The target is a globin from Cellvibrionaceae.

Target sequence: MSHTKSQKMEEILELAANALGDITSLVLREFYQRCPEAKEMFSNLSYGNSTNLEASMVDAALYCMMNWIDRPLDVTSKLENAVPLHDYWNVPVEYCVKFQRAVFDVIKRAIEDQELHEFLGEIQQELVSTIENVSKVES

Starting nanobody, numbered sequentially rather than by an antibody scheme: QVQLVESGGGLVQAGGSLRLSCAASGITFSNSSMAWYRQDPGKQRALVARILIFGFTSYDDSVKGRFTISRDNAKNTVHLQMNSLKPEDTAVYYCNAFDWDSYQDYWGQGTQVTVSS

Modelled complex:
């Protein structure tokens, strides 16, 4: 049976879940290396409970990744609600993009198959473009 | 209609073990992120461990290596295996579900864990 996009994403996520232990720690390390200033910003926004915020961000990014193929309208709707709140809090939208990229890069580490790796790159570009587009809506 | 029922709490000596269980009904369990939170008096609930729909896990640093979260989608249950318990682990522990279909958080009533010296 040929692999559909949905089947490829499920395979990737299963491989990553089996291979990676604490994905939240890996993602946060990757993200904070790219955006060291964000650590203080998120601590301020969370009033000292940054662990809950950080885990929720990873959960949301994984949800977007897992559901982009089969539920793109649902993912887009959730992003349309969440991304503009970052502007309200004076959090640059580039952090949303960088966070989603960090999640993809951590997941890619568990994947050696080149076809799956290239597929992830395509989905990454689609999601990142969507995040950027929702941040620019003038409506 | 949604129910999260925790069990397995109690009193245990330091160094001992407990296994918390949470039985869920009324949610789309297979499309829910499940978690255990703890609450100390006068504080907000804090994440202890989370398990996502494909089995990704995350843990608070203070429990890594000692606690293990797991889920059984066939039985709609989530568990927290708590090993090498310390007095600092004393708290009320809550089961949480975030159901991605309803976009709602649900909470159990909590179970007390007390670790004595």
């Amino acid at each position: 049976m040929s692999h559909t996009k949905s089947q490829k994403m499920e395979e990737i996520l299963e491989l990553a879940a089996n291979a990676l232990g604490d994905i939240t720690s890996l993602v946060l390390r990757e993200f904070y290396q790219r955006c060291p200033e964000a650590k203080e910003m998120f601590s301020n926004l969370s009033y000292g409970n940054s662990t809950n915020l950080e885990a929720s961000m990873v959960d949301a990014a994984l949800y977007c990744m897992m559901n982009w193929i089969d539920r793109p309208l649902d993912v887009t709707s959730k992003l349309e609600n969440a991304v503009p709140l970052h502007d309200y809090w004076n959090v640059p939208v580039e952090y949303c993009v960088k966070f989603q990229r960090a999640v993809f890069d951590v997941i890619k580490r568990a994947i050696e198959d080149q076809e799956l790796h290239e597929f992830l790159g395509e989905i990454q570009q689609e999601l990142v473009s969507t995040i950027e587009n929702v941040s620019k809506v003038e409506s | 209609q949604v129910q999260l029922v925790e069990s397995g709490g109690g009193l245990v000596q330091a160094g001992g073990s407990l296994r918390l269980s949470c039985a869920a009904s009324g949610i789309t369990f297979s499309n829910s992120s499940m978690a255990w939170y703890r609450q100390d008096p006068g504080k907000q609930r804090a994440l202890v461990a989370r398990i996502l729909i494909f089995g990704f896990t995350s843990y608070d640093d203070s429990v890594k290596g000692r606690f293990t979260i797991s889920r059984d989608n066939a039985k709609n249950t989530v568990h927290l295996q708590m090993n090498s318990l310390k007095p600092e682990d004393t708290a009320v522990y809550y089961c949480n579900a975030f159901d991605w279909d309803s976009y709602q958080d649900y909470w159990g009533q909590g179970t007390q864990v007390t670790v004595s010296s």

All structures and changes in binding described here are computer predictions, not laboratory measurements.

The first design combines T28S in the binder's CDR1 with I53L in CDR2. T28 has no lasting contact with the target, while I53 rests against target M66. The design scores above the starting nanobody and becomes the incumbent. S28 is also out of contact, and L53 only grazes target D59 and Y63, so the contacts explain little and neither edit can be credited alone.

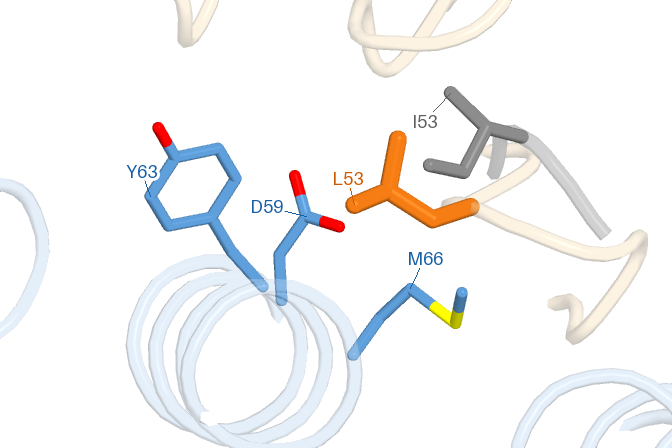
I53L beside target D59, Y63 and M66, with the old side chain in gray, the new one in orange and target residues in blue. Throughout, dashed lines are the polar contacts of just the one model drawn; the text follows the consensus of the predictions, so the two can differ.

F54W and F56I alter two aromatic residues in CDR2. Binder F54 lies against target E10, L13, E14 and M66, and F56 sits among the nonpolar side chains of target A16, A17, I23 and L62. The pair ranks far worse than the incumbent and is discarded. No reliable pose emerges. The larger ring at 54 may crowd the helical surface, or the branched isoleucine may fit poorly where a flat ring was.

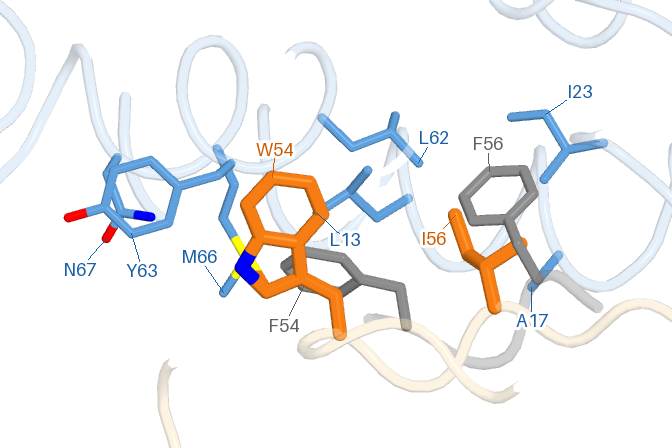
F54W and F56I near target L13, A17, I23, L62 and M66.

The same two phenylalanines, facing target L13 and M66 and the patch around target I23, are next edited to F54Y and F56A. The modelled interaction gets weaker, and the incumbent stays. The binder shifts: A56 merely brushes target G21 and D22, while Y54 meets A17 and L62 and hydrogen-bonds to the G21 backbone. Binder T57 loses its bonds to G21, although N31 and D101 gain contacts around target Y63. The tyrosine appears to move toward the space vacated at 56 without fully making up for the missing ring.

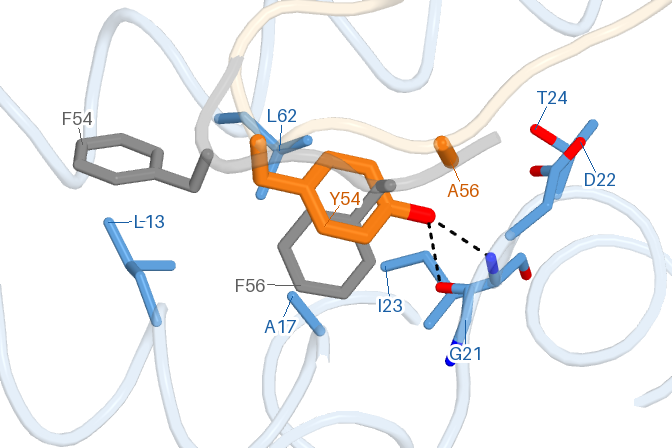
F54Y and F56A with target L13, A17, G21, D22, I23 and L62.

F56L changes only the binder ring that contacts target A16, A17, I23 and L62. This design scores far below the incumbent and is dropped. The prediction finds no dependable placement for it. Leucine is still hydrophobic, so the site probably depends on the size and flat shape of phenylalanine as well as its nonpolar character.

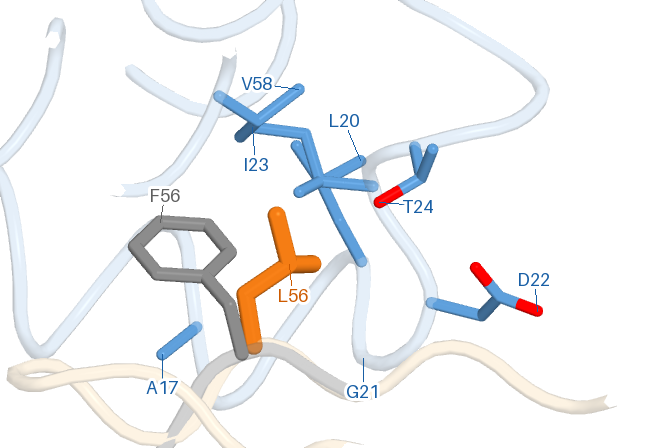
F56L laid onto the earlier design's pose, near target A17, G21, I23 and V58.

G55N adds a side chain to a CDR2 glycine that lightly touches target A17. The edit is expected to help, and it joins the incumbent. N55 has the same faint contact, so no new interaction accounts for the gain. Asparagine tolerates many of the backbone angles that glycine adopts in turns, and it may steady this loop.

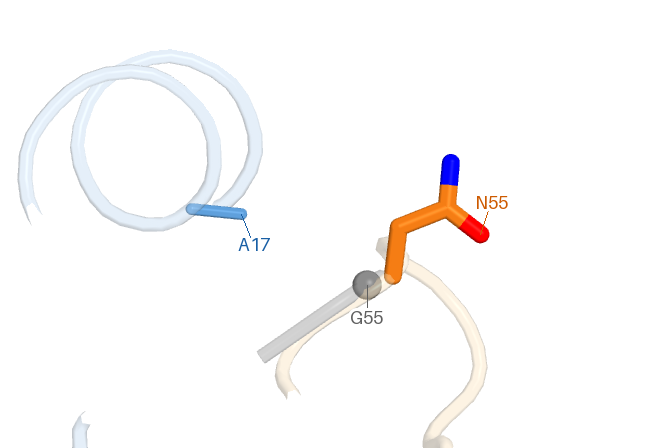
G55N next to target A17.

L52R puts a positive charge in CDR2, where the leucine lies against target D59 and L62. The result ranks far worse, and the leucine is kept. With no trustworthy pose, there is no evidence of a salt bridge to D59. A likely difficulty is fitting a long, charged side chain into a close-packed, partly nonpolar space.

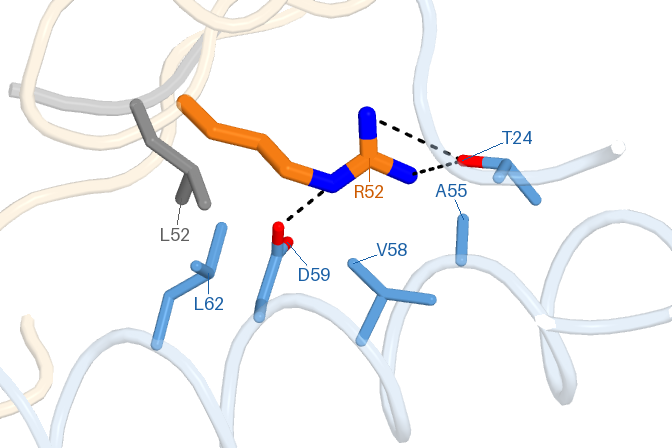
L52R among target T24, A55, V58, D59 and L62.

The next design pairs N31Q in CDR1 with W100Y in CDR3. Binder N31 just reaches target R71, while W100 covers target D59, A60 and Y63 and hydrogen-bonds to D59. Together the edits are expected to hurt, and neither is retained. Q31 forms a hydrogen bond to target N67, and Y100 keeps the packing but lacks the bond to D59. Losing the broad indole ring and its NH donor is a plausible cause, though the two edits are not separated.

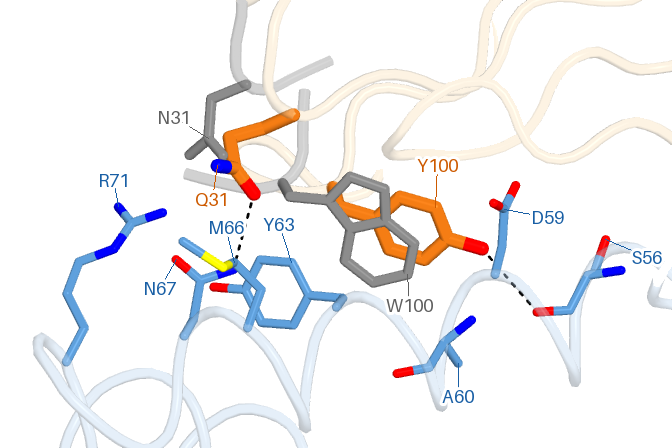
W100Y and N31Q with target D59, A60, Y63, N67 and R71.

Y59A removes a CDR2 ring that leans on D22 in a target loop. The ranking is about the same, so the incumbent stands. A59 makes no persistent contact, and binder T57 and S58 lose hydrogen bonds to target I23 and T24. Meanwhile, binder L53 gains contact with target L62, and D101 bonds to target Y63. These changes may offset one another, and the tyrosine seems dispensable.

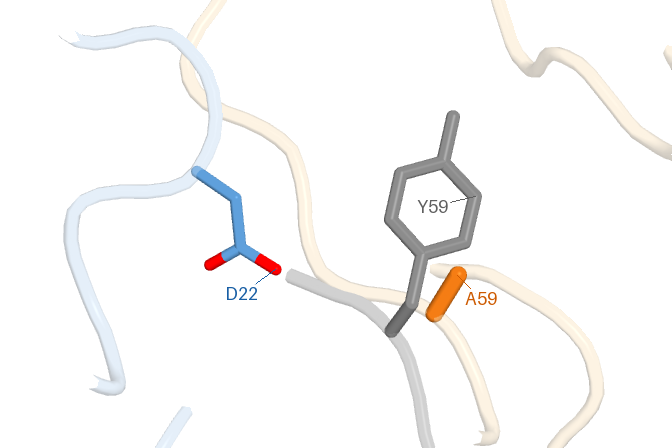
Y59A beside target D22.

S33F in CDR1 comes together with D105P in CDR3. Binder S33 hydrogen-bonds to target D59, whereas D105 has no regular partner on the target. The design scores below the incumbent and is set aside. F33 rests on target D59 and Y63 but cannot supply the hydrogen bond, and the bonds from binder T57 and S58 to target I23 and T24 disappear. A small hydroxyl probably suits the carboxylate better than a ring does, but P105, though out of contact, could also distort CDR3.

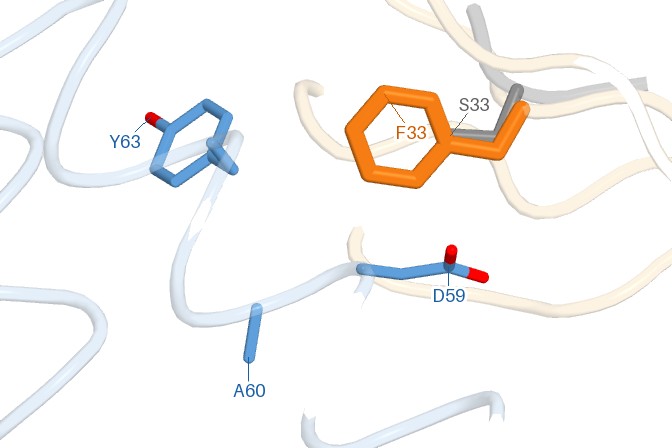
S33F with target D59, A60 and Y63.

F54S replaces the CDR2 ring lying on target L13 and M66 with a small polar group. The modelled interaction gets weaker, and the edit is not carried forward. S54 only skims target L13, A17 and M66, and binder W100 loses its hydrogen bond to target D59. Serine seems to give up the ring's packing without offering anything in return.

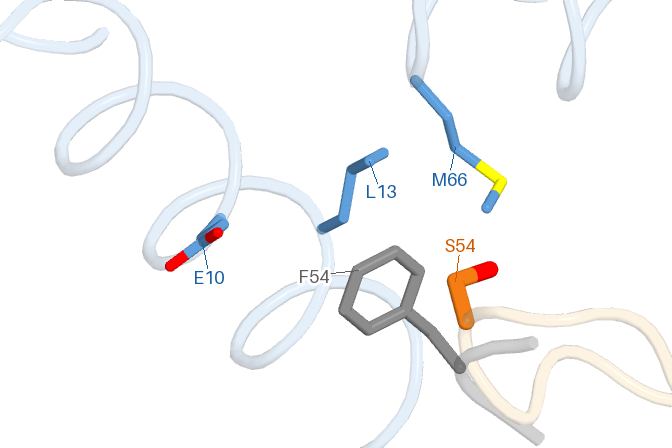
F54S near target E10, L13 and M66.

F54G takes away the same side chain, the one touching target L13 and M66, altogether. This design ranks far better and becomes the incumbent. G54 has as little contact as serine did, but binder L53 now reaches target L62, and N31 meets target Y63 and hydrogen-bonds to N67. Binder R50 gives up its salt bridge to target D59, and framework L47 leaves target T51 and N52. Since serine does not help, small size alone is an unlikely explanation. Glycine may permit a backbone turn that is strained with other residues, letting its neighbours settle onto the target.

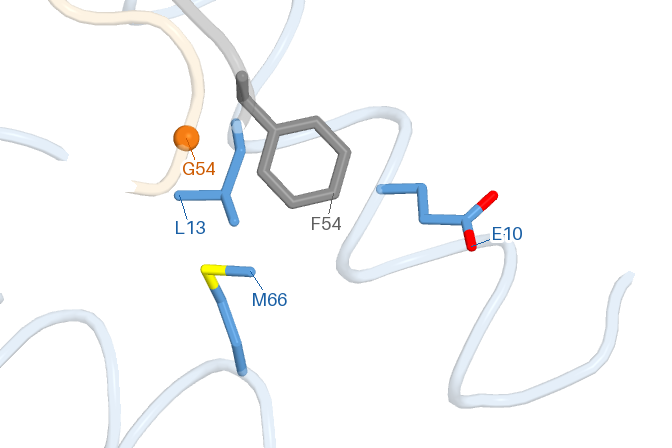
F54G near target E10, L13 and M66.

F56H changes the binder ring now surrounded by target L13, A16, A17, I23, L62 and I107. It scores far below the incumbent and is rejected. The complex has no convincing predicted arrangement. Histidine is flat and aromatic, but it is also smaller, and its polar nitrogens would probably find few partners in this hydrophobic pocket.

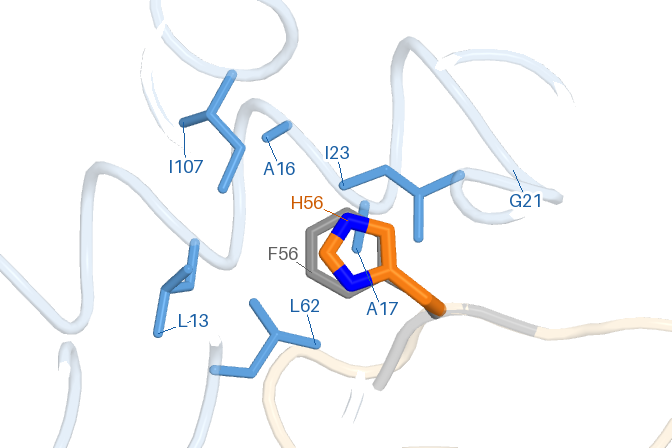
F56H laid onto the earlier design's pose, among target L13, A16, A17, I23, L62 and I107.

Y103F removes the hydroxyl from a CDR3 tyrosine that contacts target K78 and Y88. Predicted binding is essentially unchanged, and the tyrosine stays. F103 still lies along K78 but no longer meets Y88, which suggests that neither the hydroxyl nor that contact contributes much.

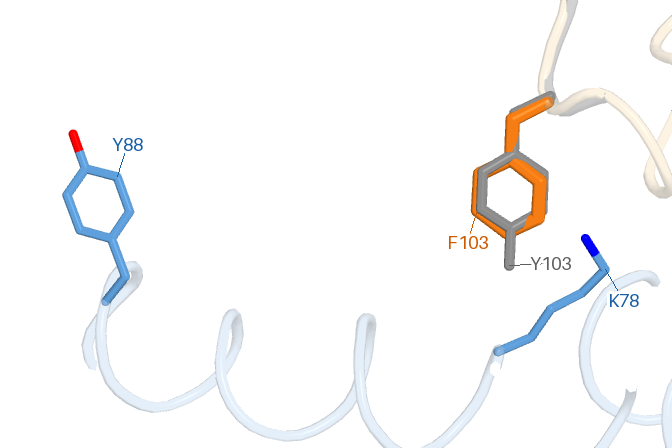
Y103F with target K78 and Y88.

L52R is now combined with N55I, both in CDR2. In the incumbent, L52 sits against target V58 and D59, and N55 grazes target A17. The modelled interaction gets far weaker, and both edits are dropped. No credible pose is found. Arginine at 52 had the same effect alone in an earlier background, so it is the likelier cause, and little can be concluded about I55.

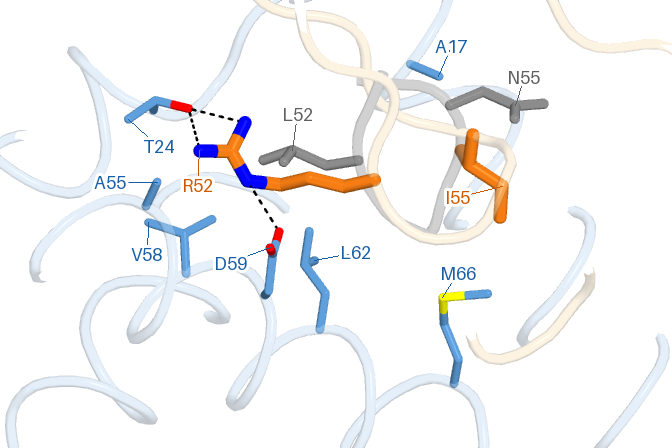
L52R and N55I with target A17, A55, V58, D59 and L62.

D101E lengthens an acidic CDR3 side chain. The aspartate forms a salt bridge with target R71 and hydrogen-bonds to Y63, and there is also a backbone hydrogen bond with target K78. The design ranks level with the incumbent, which remains in place. E101 preserves these interactions and adds some packing against Y63. R71 is a flexible residue in a loop, so it can probably reach a carboxylate of either length.

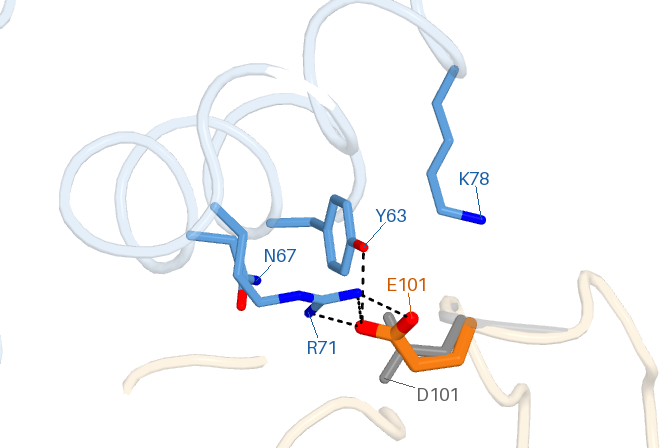
D101E with target Y63, N67, R71 and K78.

S28T restores the original CDR1 threonine, and L53F enlarges a CDR2 side chain. Binder S28 lies clear of the target, while L53 nestles against target L62, Y63 and M66, with a backbone hydrogen bond to D59. The combination is expected to hurt and is not adopted. T28 stays out of contact and F53 keeps the leucine's partners, but binder N31 loses target Y63 and N67, and R50 loses target A55. Framework Y37 and L47 gain contacts with target N52 and T51. The bulkier ring may tilt the binder, although an effect of T28 cannot be excluded.

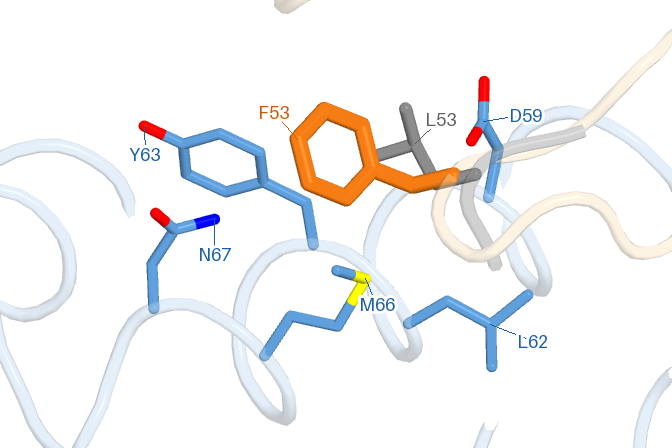
L53F among target D59, L62, Y63, M66 and N67.

L53I is paired with Y103N, changing the CDR2 leucine on target L62, Y63 and M66 and the CDR3 tyrosine on target K78 and Y88. The design scores about the same, leaving the incumbent unchanged. I53 retains the leucine's contacts, while N103 scarcely reaches K78. Binder L52 gains contact with target L62, and W100 gains a backbone hydrogen bond with K78. Unless opposing effects cancel, position 53 accepts either aliphatic isomer here and position 103 needs no ring.

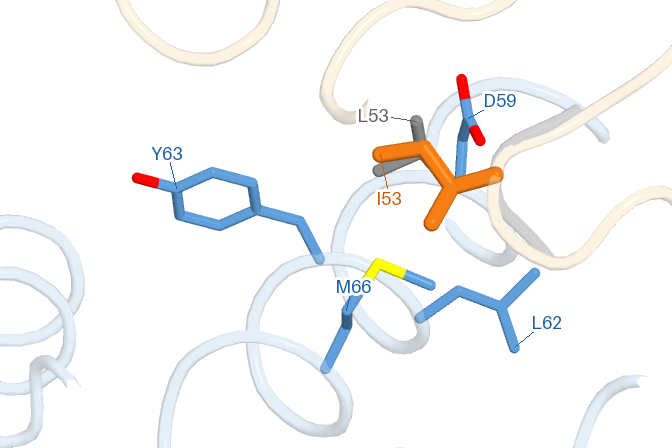
L53I among target D59, L62, Y63 and M66.

F56W enlarges the CDR2 ring in the pocket formed by target L13, A16, A17, I23, L62 and I107. It ranks far worse, and phenylalanine is retained. W56 still contacts target A16, A17, I23 and L62, but it loses L13 and I107 and touches D22, which binder S58 no longer meets. The indole appears too large to seat as deeply and rests nearer the rim.

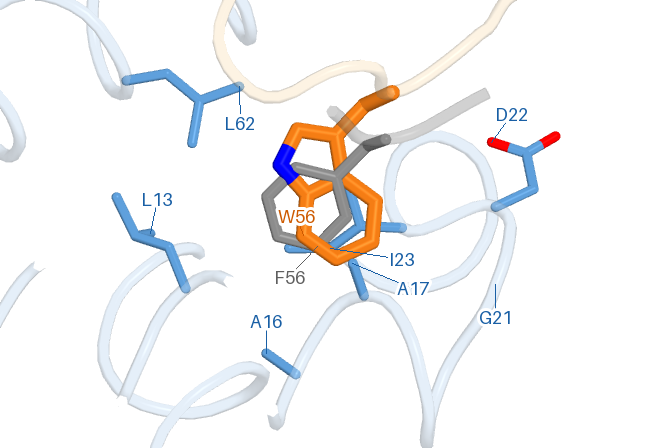
F56W with target L13, A16, A17, D22, I23 and L62.

The best design overall is the incumbent carrying T28S, I53L, F54G and G55N. It ranks far better than the starting nanobody, and its interface is predicted with confidence.

Final sequence: QVQLVESGGGLVQAGGSLRLSCAASGISFSNSSMAWYRQDPGKQRALVARILLGNFTSYDDSVKGRFTISRDNAKNTVHLQMNSLKPEDTAVYYCNAFDWDSYQDYWGQGTQVTVSS

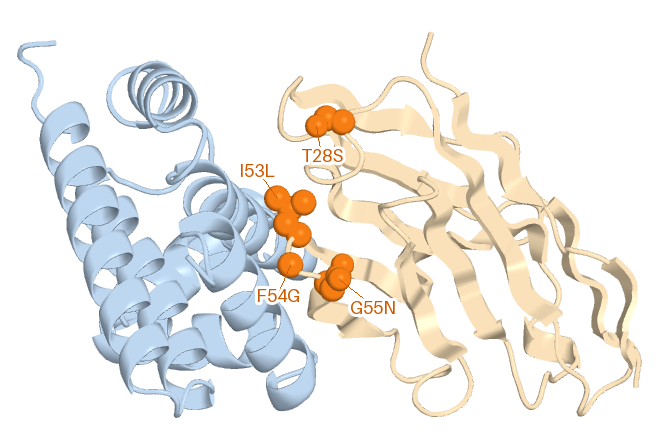
The whole final complex, with the target in pale blue, the binder in pale orange and the side chains that differ from the start as orange spheres.

Against this target, the predictions favor a binder anchored by phenylalanine at 56, in the hydrophobic pocket between target L13, A16, A17, I23, L62 and I107. Aliphatic, polar and larger aromatic replacements all fare poorly. Around this anchor, they favor leucine at 52 against target V58 and D59, leucine or isoleucine at 53 against target L62, Y63 and M66, and glycine followed by asparagine at 54 and 55, probably for the shape of the loop.

On the more polar side of the site, the favored design hydrogen-bonds to target D59 through S33 and W100, and to target N67 through N31, though edits at these positions were only tried in pairs. An acidic residue of either length at binder 101 pairs with target R71, while binder positions 59 and 103 look tolerant. The predictions argue against replacing F56, against arginine at 52 or serine at 54 and, less firmly, against bulky rings at 33 or 53.